# Shaping a minibinder against lactoylglutathione lyase

The target was lactoylglutathione lyase from a flowering plant (Mesangiospermae): MAASSEHKESPSNNPGLHSTPDDATKGYIMQQTMFRIKDPKVSLDFYSRVLGMSLLKRLDFPEMKFSLYFLGYEDPASAPTEPADRTVWTFSKKATIELTHNWGTESDPEFKGYHNGNSEPRGFGHIGVTVDDTFKACERFEQLGVEFVKKPDDGKMKGIAFIKDPDGYWIEIFDLKTIKSVAAGAS

The starting design was an 88-residue minibinder: GFDYRKLDVERNEGAMQLFIYAMKQVAAKLRELEANAGDAASRELARSLRALRNDLRNAAQDFIISGGNPAMRRRAVAVALRILREVQ

Co-folded model of the target and the binder:
């Protein structure tokens, strides 16, 4: 970087980091994260009503008896009407989630649910959602009956919360004002 | 007639045909077992087959997502063949 970066707040020695991306990756986007879900009725309610996401595309695979639901913060009025075009449109959007539903898990009393990486064996942790105001959002989440891992006033990281989706997957909740304030306090 | 034993499961299309066939067979067997679930053996087999059905869907999804990875194909084929053995 230029000489002005000599006063960076972050450590500059990052072994393994390639500071100049290959030109071949110029058009890459982080497009989706996939979660397996037990019951799409419950999950669609959570992601649309609680988090305000829209259904961008649904794909059904009846021969293998599963469905995919793509959700995100895109305006569904902008979606193409032709099915193949809508699929391309959906995959062009950053930061979407893909919910995979194997048909029947919602009504099987012996299905114990899916594992997440926040218990042993450790693995994938959580996704993050930026909201306008963490405390106001979490008050609303409490009124809606959302399960918390960490409320925004708990512990030493004030203004950051972790909630659970219906399958127990963790979602980190924060706003940009709090993140700036936390970073200033850490200096 | 269709004979799943003749499918070329070393090729992606043949493997997918096997997965679809196994899904049809396990669904039919589960309907039979659930309609006649009078004994513990039938209930236990139904439980095992529901777990295998989910295993097949997950393995087939891994195979599809990977663009036809041979190791994932072999894993999904193994699950499909286990289902077909268990429904006989």

The target site combined strands, which carried R36, K65, F66 and N102, with loops containing E63, M64, W103, D108 and E110. Helix 1 of the starting binder lay against target residues E63 to K65, while helix 2 made largely polar contacts from target E110 to R36.

All structures and binding outcomes here were predicted in silico, not measured. Each variant was built on the current lead, initially the starting design, and compared with it.

## The central contacts of the two helices

Against the target, the M23R + N58L variant was predicted to perform worse than the current lead. Binder M23 had rested on target M64 and K65, while N58 had hydrogen-bonded to target R36 and N102. The variant had no reliable modelled placement. Leucine cannot make those bonds, and arginine may have been repelled by target K65, so either change could have been responsible.

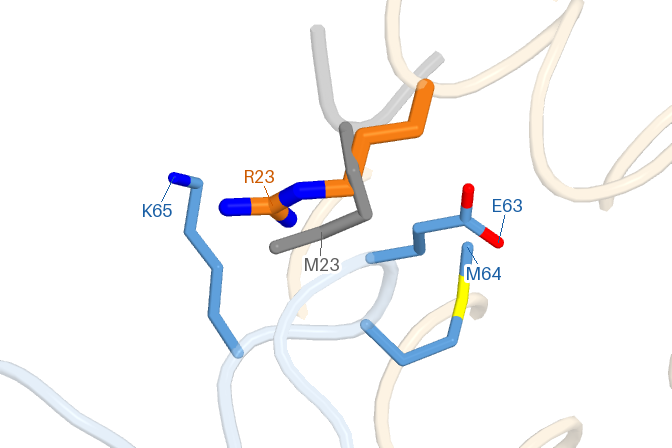
M23R beside target E63, M64 and K65, with the old side chain in gray, the new one in orange and target residues in blue. Throughout, dashed lines are the polar contacts of just the one model drawn; the text follows the consensus of the predictions, so the two can differ.

The Q61M + D62E form was expected to grip the target less tightly. On helix 2, Q61 had hydrogen-bonded to target R36 and N102 and touched F66, while D62 had formed a salt bridge with target R36. Losing the glutamine amide was a plausible cost, but the variant's position was uncertain and the two effects could not be separated.

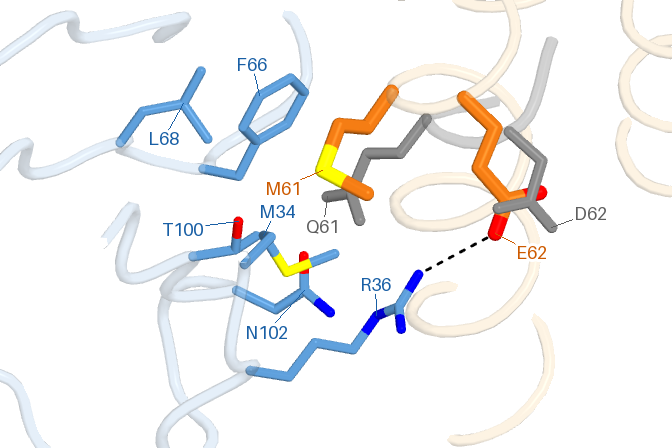
Q61M + D62E with target M34, R36, F66, L68, T100 and N102.

Binding was modelled for F19Y + L56K, which weakened it. F19 on helix 1 had leaned on target M64, which L56 on helix 2 only grazed. Both changes brought polar groups toward a nonpolar methionine, a possible mismatch, although no dependable structure emerged to show it.

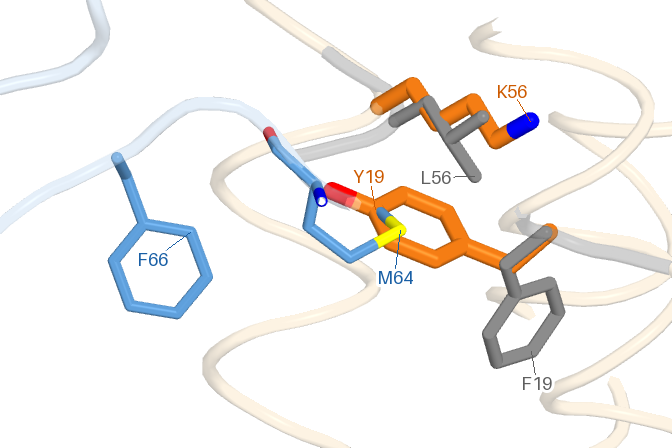
F19Y + L56K, overlaid on the earlier design's pose, with target M64 and F66.

The R53S + R57L variant performed worse than the current lead in the prediction. On helix 2, R53 had only brushed target W103, whereas R57 had contacted target M64 and N102 and hydrogen-bonded to the backbone of K65 and W103. The variant could not be placed with confidence. Loss of the backbone bonds seemed the likelier cause, though both changes came together.

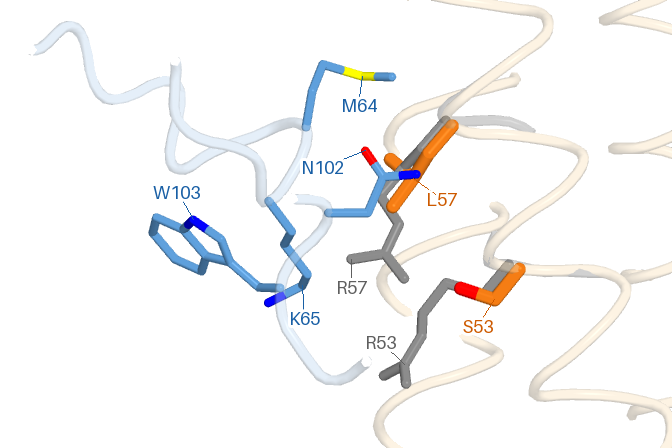
R53S + R57L with target M64, K65, N102 and W103.

The R57Q + I65M form was predicted to grip far more tightly, and it became the current lead. Binder Q57 kept the bonds to the backbone of target K65 and W103 with a shorter, neutral side chain, perhaps sparing a positive charge near that lysine. Binder M65 just reached target L68, where isoleucine had made no lasting contact. Elsewhere, binder R50 settled against target D108, while N54 lost its packing on target N102 and Q61 its bond to target R36. Neither change could be credited alone.

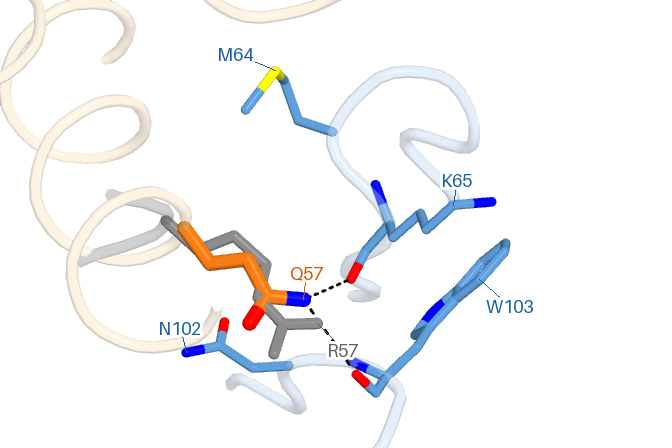
R57Q with target M64, K65, N102 and W103.

Binding was computed for Q57F, which hurt it greatly. The binder's glutamine had bonded to the backbone of target K65 and W103, and with phenylalanine no convincing complex formed. A bulky ring with no hydrogen-bonding groups probably could not satisfy this polar spot.

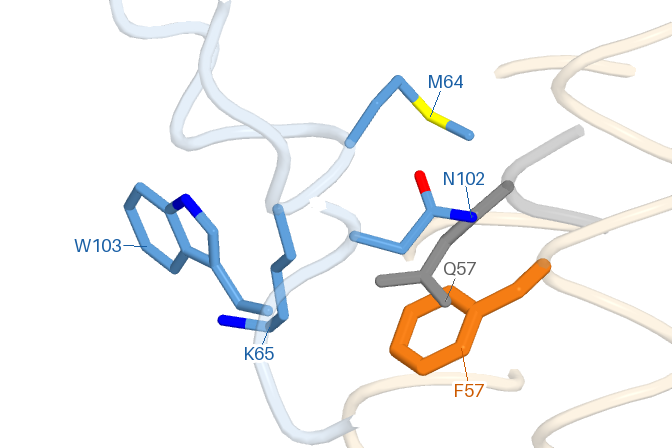
Q57F with target M64, K65, N102 and W103.

## The flanking loops

The I20N variant was predicted to perform worse than the current lead. I20 on helix 1 had packed against target E63, but asparagine only skimmed E63 and M64. The more polar side chain apparently covered this loop less well.

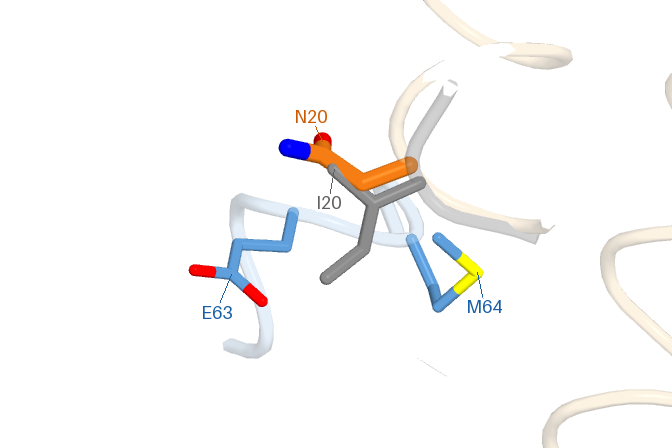
I20N with target E63 and M64.

The R50H form held the target less tightly in the model. R50 on helix 2 had formed a salt bridge with target D108. Histidine, shorter and mostly uncharged, still touched D108 but lost the bridge, and the one between binder D62 and target R36 also disappeared. Contact alone seemed a poor substitute for charge pairing.

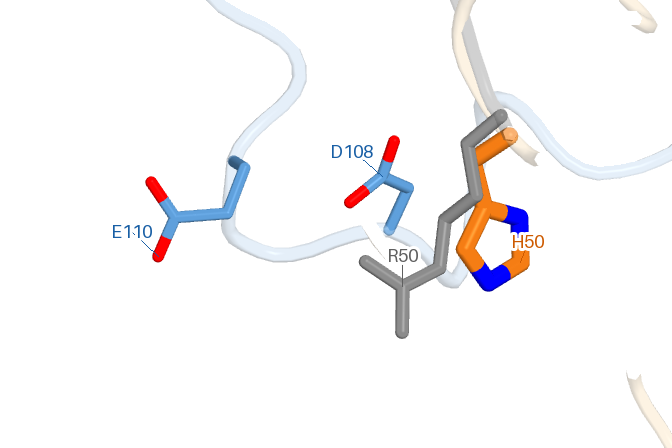
R50H with target D108 and E110.

Binding was evaluated for N54F, which lowered its predicted strength. On helix 2, N54 had hydrogen-bonded to target N102, whereas phenylalanine lay against target G104, T105 and F111. Binder Q57 also lost its bond to the backbone of target W103. The added packing apparently did not repay the lost hydrogen bonds.

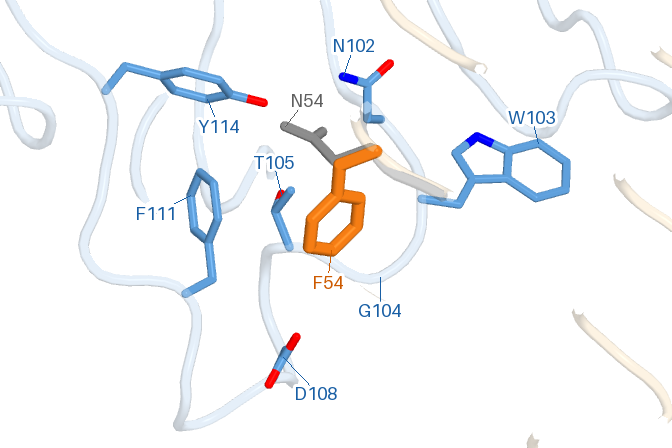
N54F with target N102, W103, G104, T105, D108, F111 and Y114.

## The strand surface and its edge

The Q61Y variant was predicted to perform better than the current lead and replaced it. Glutamine had touched target F66 and bonded to N102. Tyrosine instead nestled against target M34, F66, L68 and T100 and hydrogen-bonded to E98. Its ring probably suited this largely nonpolar surface, while its hydroxyl found a polar partner. Binder M16, I64 and M65 also gained contacts with target M64, F66 and F61, respectively.

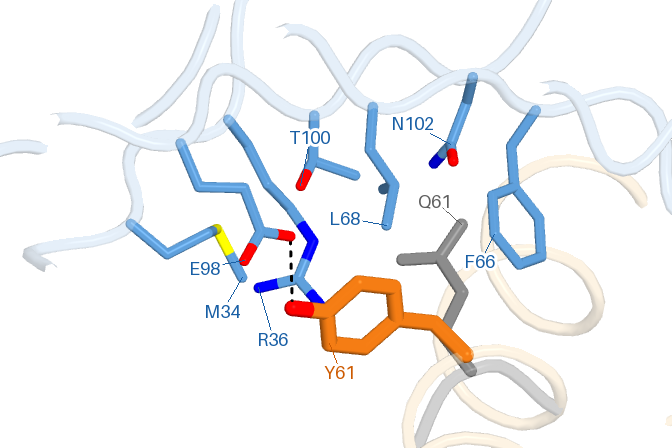
Q61Y with target M34, R36, F66, L68, E98, T100 and N102.

The I20Y form was expected to grip less tightly. Like isoleucine in the current lead, tyrosine contacted target E63 and M64, and it added a hydrogen bond to E63. However, binder M16 lost its contact with target M64, suggesting that the larger ring disturbed neighboring packing.

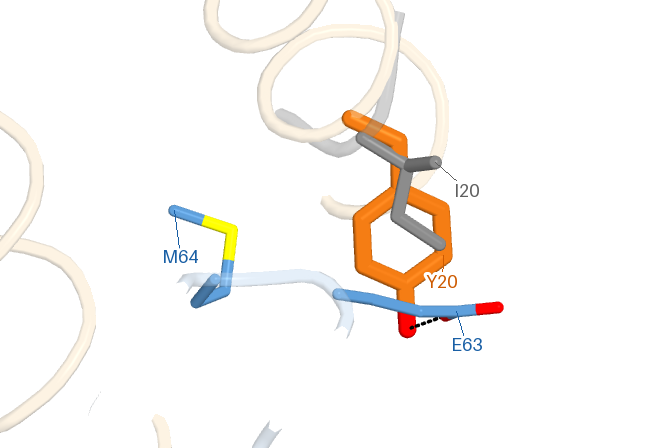
I20Y with target E63 and M64.

Binding was modelled for Q57L, which weakened it sharply. Leucine is close to glutamine in size, but its side chain cannot bond to the backbone of target K65 and W103, and no trustworthy pose was found. Together with Q57F, this pointed to a need for hydrogen bonding at binder position 57.

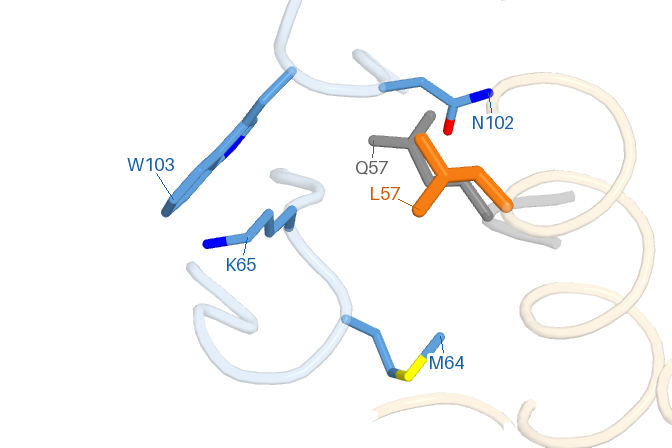
Q57L with target M64, K65, N102 and W103.

The M23I + Q57R variant was computed to perform far worse than the current lead. Binder I23 still met target M64 and K65, while R57 kept the backbone bonds and reached target M64. Although binder N54 regained packing on target N102, A60 lost contact with target M64, and Y61 and I64 with target F66. Arginine may have shifted helix 2, but the branched isoleucine could also have contributed.

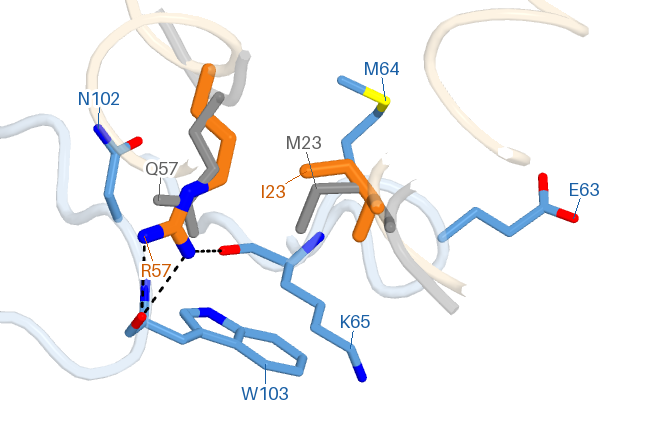
M23I + Q57R with target E63, M64, K65, N102 and W103.

## Charged residues and the patch around target M64

The V26I + N58D form had a looser predicted grip. Position 26 on helix 1 made no persistent target contact with either side chain. Binder D58 kept the bond to target N102 and turned the hydrogen bond with R36 into a salt bridge. These contacts did not explain the decline.

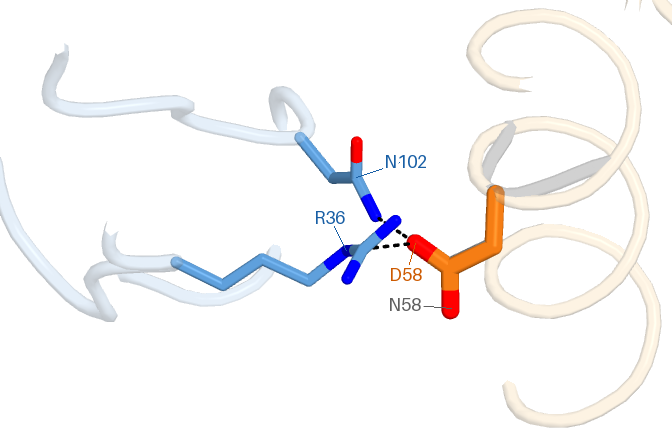
N58D with target R36 and N102.

Binding was computed for R50F + D62E, which hurt it severely. Binder R50 had formed salt bridges with target D108 and E110, whereas phenylalanine merely rested on D108. Binder E62 gained a salt bridge with target R36, which D62 had scarcely reached. As with R50H, losing positive charge beside the acidic loop was a likely cost, although it was not isolated here.

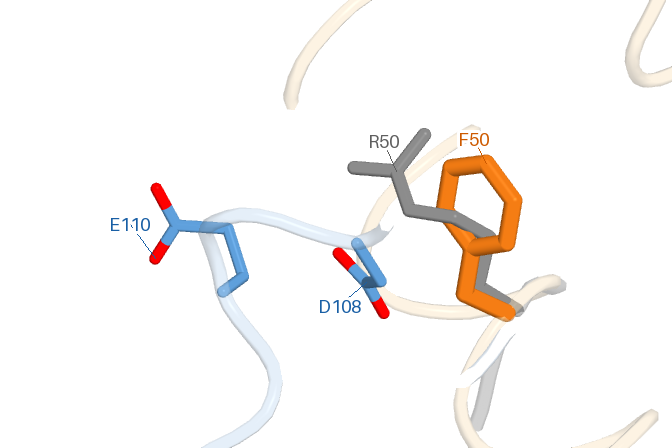
R50F with target D108 and E110.

The M23L variant was predicted to perform on par with the current lead and was not carried forward. Leucine kept methionine's contact with target M64 but lost the one with K65, suggesting that the first mattered more.

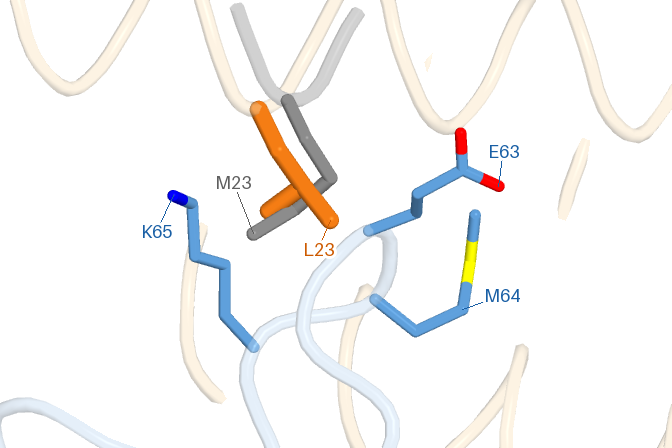
M23L with target E63, M64 and K65.

The F19L + A27D form gripped more tightly in the model and became the current lead. On helix 1, L19 preserved the contact that phenylalanine had made with target M64. Binder A27 had lacked a steady partner, but aspartate lay against target K65 and formed a salt bridge with it. The new charge pair was a plausible source of the gain, though neither change was tested alone.

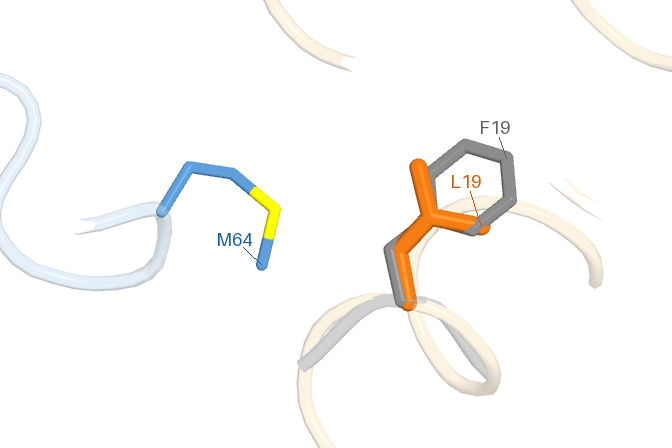
F19L with target M64.

Binding was evaluated for L19K + R47M, which greatly reduced its predicted strength. Binder K19 still touched target M64 but placed a charge beside it. On helix 2, M47 stayed against target E110 without arginine's salt bridge. Binder R50 also lost its bridge to target E110, and M65 its contact with target F66. Either change, or both, could have done the damage.

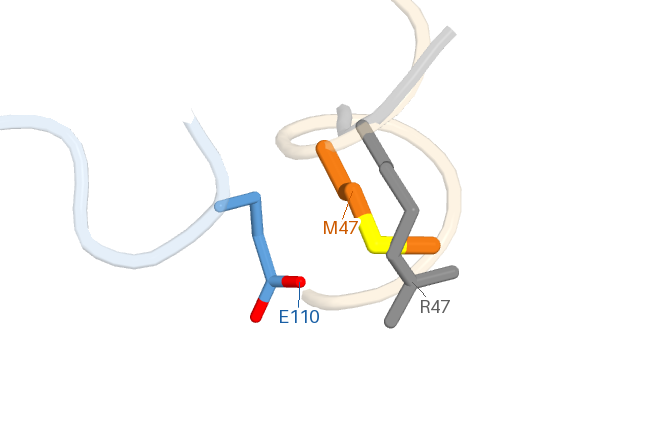
R47M with target E110.

## The whole interface

The best design overall carried F19L + A27D + R57Q + Q61Y + I65M. Its interface was modelled with confidence, and it was predicted to bind far better than the starting design.

Its sequence was: GFDYRKLDVERNEGAMQLLIYAMKQVDAKLRELEANAGDAASRELARSLRALRNDLQNAAYDFIMSGGNPAMRRRAVAVALRILREVQ

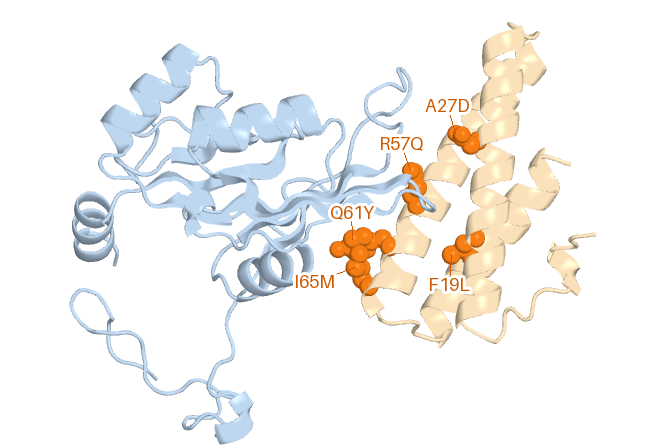
The final complex, with the target in pale blue, the binder in pale orange and side chains that differ from the start as orange spheres.

On helix 2, the predictions favored a polar center: glutamine at 57 to bond with the backbone of target K65 and W103, and asparagines at 54 and 58 to engage target N102, with the latter also reaching R36. Beside these, they favored tyrosine at 61 to cover the strands and reach target E98, supported by the binder's nonpolar I64 and M65. Arginines at 47 and 50 complemented the target's acidic D108 and E110.

On helix 1, the favored designs had nonpolar side chains at 19, 20 and 23 around target M64, with methionine and leucine about equal at 23, and the best paired aspartate at 27 with target K65. The predictions argued against hydrophobic replacements at 54 and 57, asparagine or tyrosine at 20, and loss of positive charge at 50. Paired changes also cautioned, less directly, against lysine at 19, arginine at 23 or 57, and removing the arginine at 47.